Q: The target is Spore coat protein, with this sequence: MKEMLDGLDEEELYHIINGMLDLSKISLRNGDTVDAKKKEIIAKKVSDIRIARQHEQAKRILDKEEKR
The starting minibinder is: NEVLEKMIDLLRKFFKKQDKLNKKLKAAIEGLKENKKNKKKSKKEKERIRKKLKKKIRKLLKELKELEEELEKELEEIAEKDKKKKKAKNQ

This is the structural model for those sequences.
């Protein structure tokens, strides 16, 4: 999943996250709780990837700035 | 179902908070990159800005970690309440 999302930036990932939550809520209204849970899980997974990318970038820049 | 709806609402609330912190983190990282390229400011001023932005980045990383921990705790609390409700109903 990480590699499949490599072409998407932070803002695009945030739109996907919110879209999946919206679709999850629609599934709940239709009584499809299994599908709603799957979409909720996808939203969380994409969010985790988004946060991890920012943490890696921040750690790299902090490490680079510590080496002088 | 009521539990899943609560979890969706909680996730949306936390992802919005995460987004705000992420935007600040991104801005601080870009600030460090631009400060390094700046040729108009003195070494002393660039060092002051560099230290300030490094401190801000460390603070934001801590806040993001704390936010994630809070989310996991609240999700577990919703799941625990649901288990107790189902057990009581079956009795």
């Amino acid at each position: 999943m990480k590699e499949m999302l490599d072409g998407l930036d932070e803002e695009e990932l945030y739109h996907i996250i919110n879209g999946m939550l919206d679709l999850s809520k629609i599934s709940l209204r239709n009584g499809d709780t299994v599908d709603a849970k799957k979409k909720e899980i996808i939203a969380k997974k994409v969010s985790d990837i988004r946060i991890a990318r920012q943490h890696e970038q921040a750690k790299r820049i902090l490490d680079k700035e510590e080496k002088r | 179902n009521e539990v899943l709806e609560k979890m969706i609402d909680l996730l949306r609330k936390f992802f919005k908070k995460q987004d705000k912190l992420n935007k600040k983190l991104k801005a601080a990282i870009e600030g460090l990159k631009e400060n390094k390229k700046n040729k108009k400011k003195s070494k002393k001023e660039k060092e002051r800005i560099r230290k300030k932005l490094k401190k801000k980045i460390r603070k934001l990383l801590k806040e993001l970690k704390e936010l994630e921990e809070e989310l996991e705790k609240e999700l577990e609390e919703i799941a625990e309440k649901d288990k107790k409700k189902k057990k009581a109903k079956n009795q």

A: All structures and binding outcomes described here are computed predictions rather than measurements.

Q: The first trial is M7->Y/K54->N. Binder M7, in helix 1, grazes target K37 and E40, while K54, in helix 2, lies against target L62 and E65 and forms a salt bridge with E66. Does the binder become less sticky?

A: Yes, it is predicted to be less sticky, so the starting design stays. Y7 grazes target E40, and N54 keeps L62 and E65 but loses E66. Asparagine may be too short here, though either replacement could be responsible.

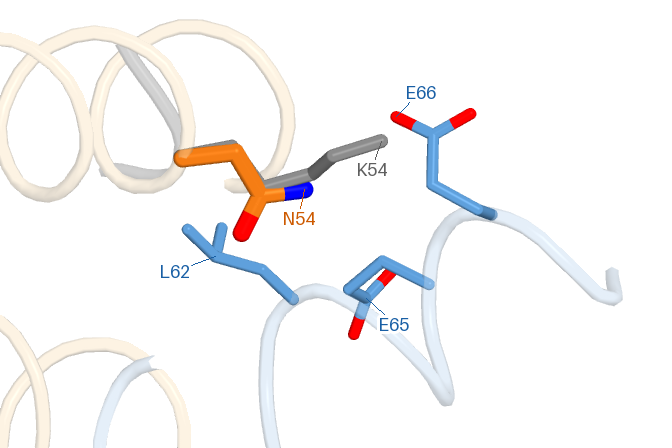
Binder K54->N is shown beside target L62, E65 and E66, with the old side chain gray, the new one orange and target residues blue. These views use one predicted model apiece and draw its polar contacts as dashes; the text follows the consensus of the predictions, so the two can differ.

Q: Binder L61, in helix 2, rests against target H55 and A58. Does L61->F tend to improve or spoil binding?

A: It tends to spoil predicted binding and is dropped. F61 keeps those neighbors and adds target L62, while binder I29 loses target Q57. The ring may be too bulky for the helices to sit comfortably together.

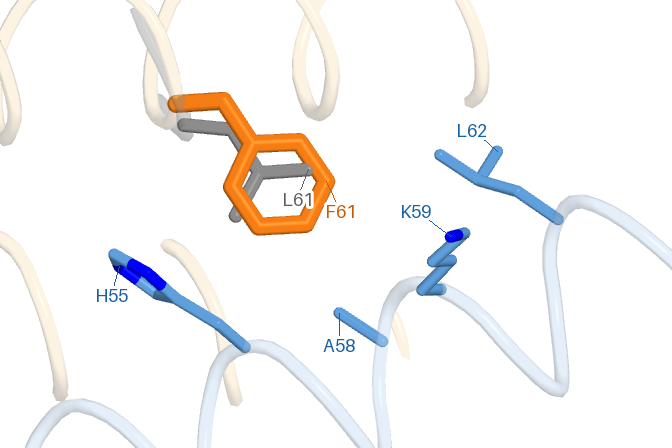
Binder L61->F is shown with target H55, A58, K59 and L62.

Q: Binder R12, in helix 1, touches target L21 and pairs with the charge of D22. Would R12->Y likely compromise the binder's hold?

A: Unlikely; the modelled hold stays about the same, and R12 remains. Y12 lies against target L21 and D22, hydrogen bonding to their backbone and to the D22 side chain. These bonds may make up for the lost salt bridge.

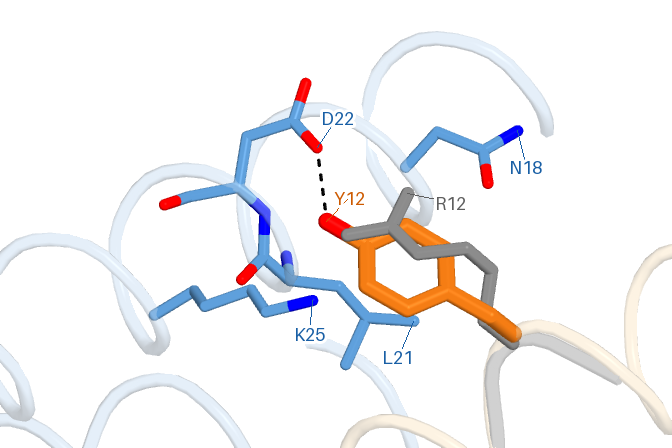
Binder R12->Y is shown with target N18, L21, D22 and K25.

Q: Binder L25, in helix 1, contacts target Q54 and A58. Binder E68, in helix 2, forms a salt bridge with target K44 near the like-charged D48. Is L25->E/E68->I an upgrade over the best design so far?

A: No, it's a predicted downgrade and is discarded. E25 keeps its neighbors and hydrogen bonds to target Q54, while I68 trades K44 for I51. Partly burying a charge beside target A58 may be costly, but this trial cannot separate the replacements.

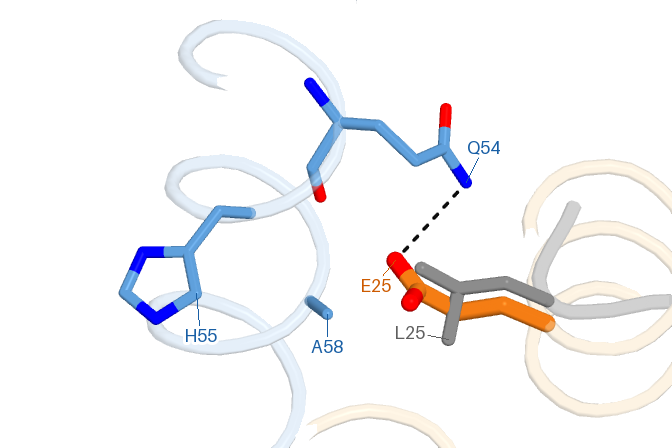
Binder L25->E is shown with target Q54, H55 and A58.

Q: Binder L4, early in helix 1, nestles against target L28, T33 and K37. Does L4->M give a better, worse or equivalent binder?

A: An equivalent one in the predictions, so L4 stays. M4 keeps those contacts and also reaches target A36. Methionine probably does much the same hydrophobic job as leucine.

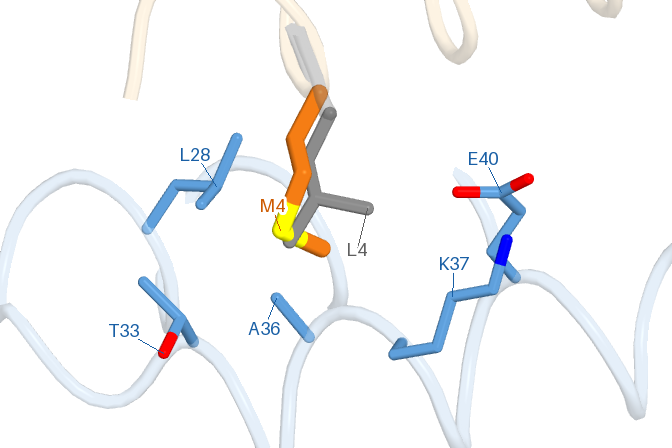
Binder L4->M is shown with target L28, T33, A36, K37 and E40.

Q: L4->W/D19->W changes that same leucine along with binder D19, in helix 1, which touches target Y14 and forms a salt bridge with target R50. Does the binder become less sticky?

A: Yes, it is predicted to be far less sticky, and neither replacement is kept. W4 loses target T33. W19 still meets target Y14 and R50 but has no salt bridge, and binder E72 loses its bridge to target K44. Crowding by either ring, or the lost charge pairing, could contribute.

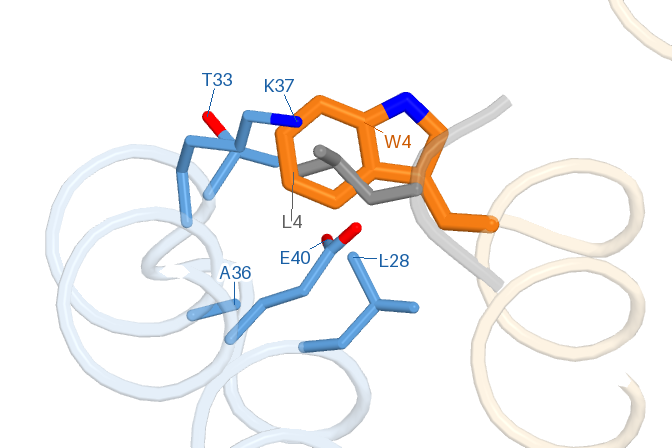
Binder L4->W is shown with target L28, T33, A36, K37 and E40.

Q: Binder K24, in helix 1, makes no lasting contact with the target. Does K24->R tend to improve or spoil binding?

A: It seems to do neither in the model, so K24 remains. Arginine finds no steady partner either, and keeping the same charge away from the interface probably changes little.

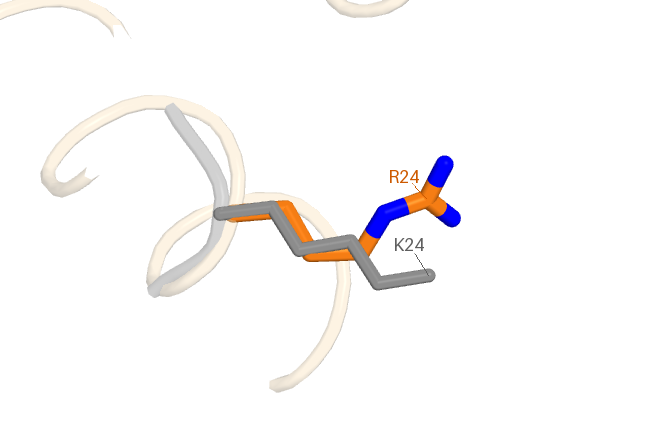
Binder K24->R is shown with no target residue near enough to draw.

Q: Binder F15, in helix 1, sits among target I17, L21, A43, K44 and S47, and binder D19 pairs with target R50. Would F15->Y/D19->N likely compromise the hold?

A: Unlikely; the predicted hold is about the same, and the pair is not adopted. Y15 keeps target I17, L21 and S47 but loses A43 and K44. N19 still touches target Y14 and hydrogen bonds to R50, suggesting that a neutral polar partner can stand in for the salt bridge.

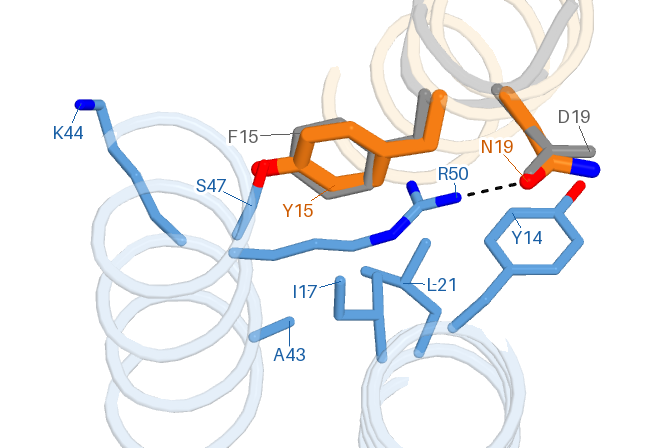
Binder F15->Y/D19->N is shown with target Y14, I17, L21, A43, K44, S47 and R50.

Q: Binder K54 lies along target L62 and E65 and pairs with E66. Is K54->W an upgrade over the best design so far?

A: No, it's a computed downgrade and is set aside. W54 keeps target L62 and E65 and hydrogen bonds to the L62 backbone, but loses E66. The salt bridges from binder R58 to target E66 and binder E72 to target K44 also go. A broad, rigid ring may fit here less well than a flexible chain.

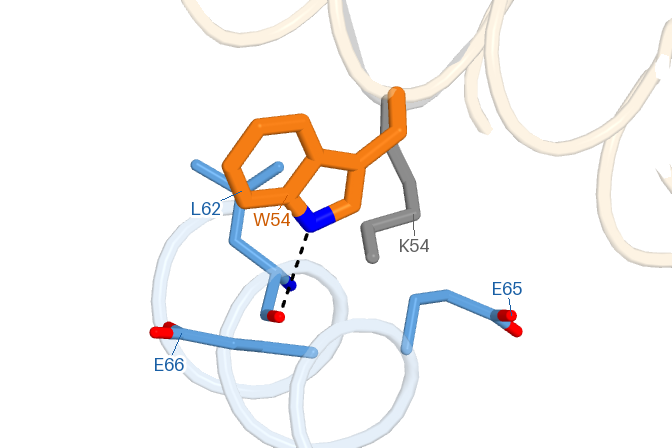
Binder K54->W is shown with target L62, E65 and E66.

Q: Binder E68 sits near both the attracting K44 and the repelling D48 of the target. How does E68->M rate: better, worse or equivalent?

A: Equivalent, by prediction, so E68 stays. M68 gives up both charge interactions and leans on target I51. The lost attraction may be balanced by less repulsion and the new hydrophobic contact.

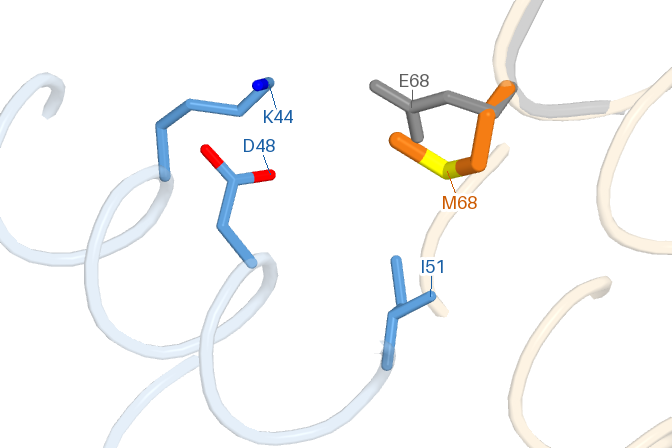
Binder E68->M is shown with target K44, D48 and I51.

Q: Binder L4 touches target L28, T33 and K37. With L4->I, does the binder become less sticky?

A: No, it is expected to be about equally sticky, and L4 is retained. I4 keeps target L28 and T33 but loses K37, which suggests that this spot tolerates different medium-sized hydrophobic shapes.

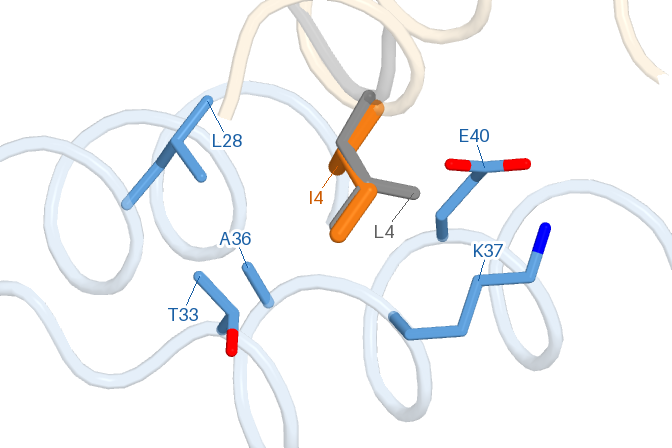
Binder L4->I is shown with target L28, T33, A36, K37 and E40.

Q: Binder R12 and D19 form salt bridges with target D22 and R50, respectively. Does R12->Q/D19->H tend to improve or spoil binding?

A: It tends to spoil modelled binding, so both are dropped. Q12 hydrogen bonds to target N18, D22 and K25, while H19 leaves target R50 and bonds to E10 and E11. The new hydrogen bonds apparently fail to repay what is lost, though neither replacement can be singled out.

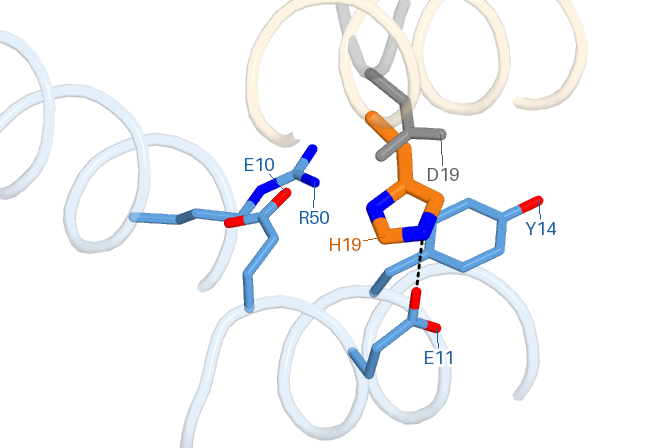
Binder D19->H is shown with target E10, E11, Y14 and R50.

Q: Binder F15 contacts target I17, L21, A43, K44 and S47, whereas binder K62, in helix 2, has no regular target partner. Would F15->Y/K62->A likely compromise the hold?

A: Unlikely; the computed hold stays about level, and neither is carried forward. Y15 again keeps target I17, L21 and S47, and A62 remains unengaged. Preserving an aromatic ring at position 15 may be enough.

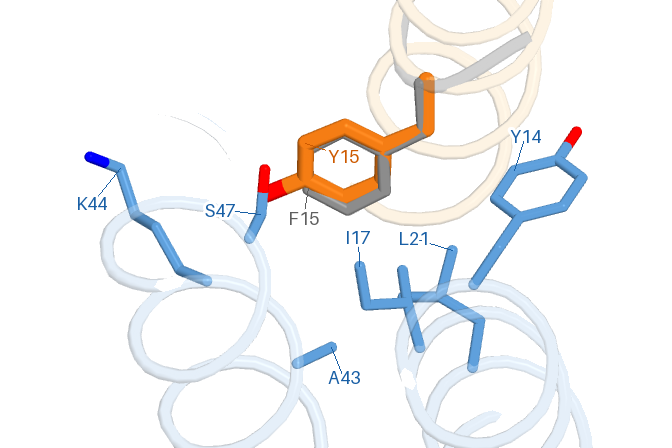
Binder F15->Y is shown with target Y14, I17, L21, A43, K44 and S47.

Q: Binder N22, in helix 1, only brushes target E10, R50, I51 and Q54, while binder K54 meets target L62, E65 and E66. Is N22->V/K54->R an upgrade?

A: Yes, it's a predicted upgrade and becomes the best design so far. V22 settles against target E10, R50 and Q54, and binder K26 now reaches E10. R54 keeps lysine's contacts, lies along target E66 and hydrogen bonds to the L62 backbone, although binder R58 loses its bridge to E66. Closer packing at either site could explain the gain.

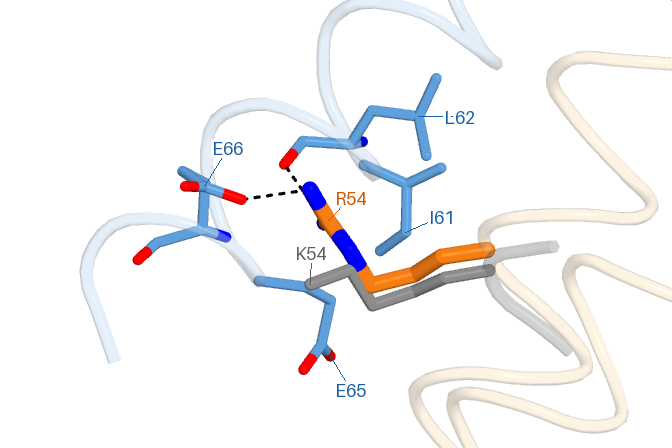
Binder K54->R is shown with target I61, L62, E65 and E66.

Q: In that design, binder N1, in the opening loop, touches target L28. Binder R50, in helix 2, holds target E65 by a salt bridge and a backbone hydrogen bond, near the like-charged R68. Is N1->H/R50->A better, worse or equivalent?

A: Worse in the predictions, so it is not kept. H1 still touches target L28, but A50 hardly reaches E65. Losing that grip is the likelier cause, even though binder R54 now pairs with E65, but the histidine cannot be ruled out.

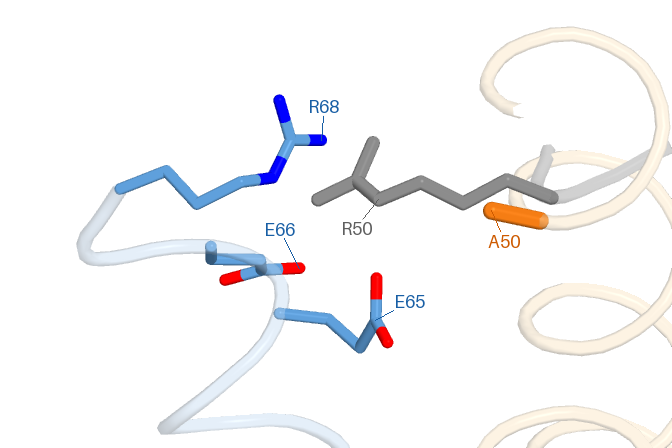
Binder R50->A is shown with target E65, E66 and R68.

Q: Binder L11, in helix 1, rests against target L21 and E40. With L11->I, does the binder become less sticky?

A: Yes, less sticky as modelled, so L11 stays. I11 keeps the same partners, but binder F15 loses target L21, A43 and K44 and picks up Y14. Isoleucine branches close to the backbone and may nudge the neighboring ring out of its seat.

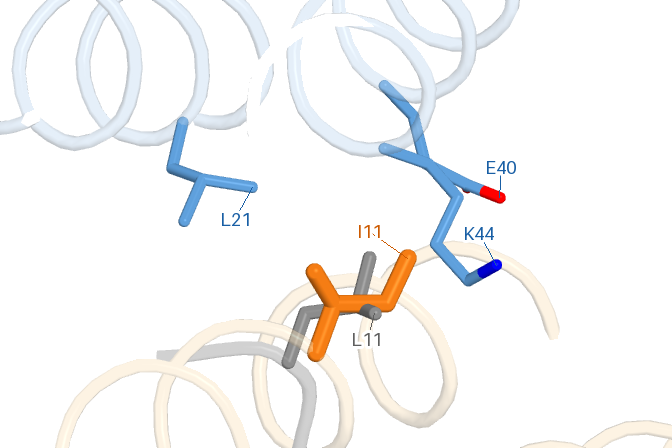
Binder L11->I is shown with target L21, E40 and K44.

Q: Binder R54 lies along target L62, E65 and E66, bonding to the L62 backbone and pairing with E66. Does R54->M tend to improve or spoil binding?

A: It tends to improve predicted binding and is carried forward. M54 keeps those neighbors without the polar bonds, and binder R58 regains its salt bridge with target E66. Position 54 seems to need a long, flexible chain more than a charge, and a neutral one may leave E66 free for R58.

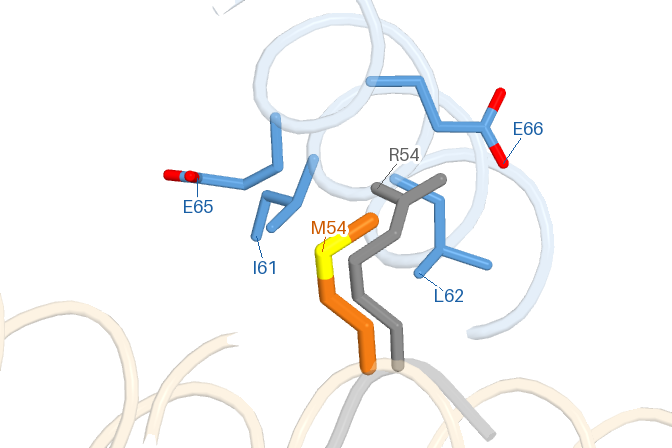
Binder R54->M is shown with target I61, L62, E65 and E66.

Q: Which design is best overall?

A: The one carrying N22->V/K54->M relative to the start, which it far surpasses in predicted binding: NEVLEKMIDLLRKFFKKQDKLVKKLKAAIEGLKENKKNKKKSKKEKERIRKKLMKKIRKLLKELKELEEELEKELEEIAEKDKKKKKAKNQ

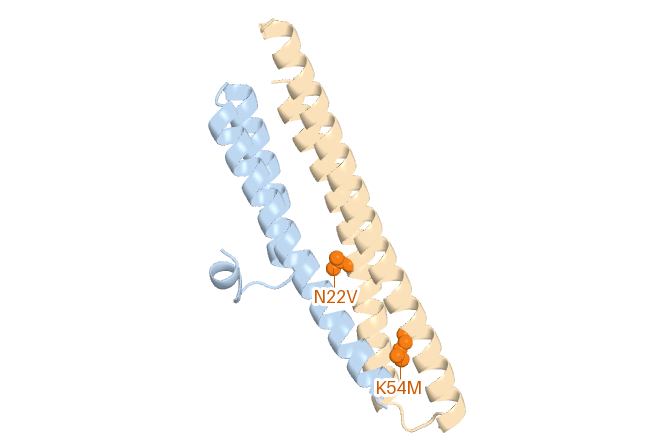
The whole final complex is shown with the target pale blue, the binder pale orange and the side chains that differ from the start as orange spheres.

Q: What does this target want from a binder?

A: The predictions favor a hydrophobic face bordered by charge pairs. On binder helix 1, that means a medium-sized hydrophobic residue at 4 against target L28, leucine at 11, and an aromatic ring at 15 against target I17 and L21. Valine at 22 and leucine at 25 appear to suit the area around target Q54, though neither position is changed alone. On helix 2, they favor methionine at 54 against target L62, and leucine at 61 against target H55 and A58.

Around that face, binder R12, D19, R50 and R58 pair with target D22, R50, E65 and E66, respectively. Tyrosine at 12 or asparagine at 19 seems able to substitute by hydrogen bonding, and position 68 tolerates methionine.

The predictions disfavor bulky rings at binder positions 54 and 61, and isoleucine at 11. Less certainly, since these come in paired replacements, they argue against tryptophan at 4, rings at 19, a negative charge at 25, and short side chains at 50 or 54.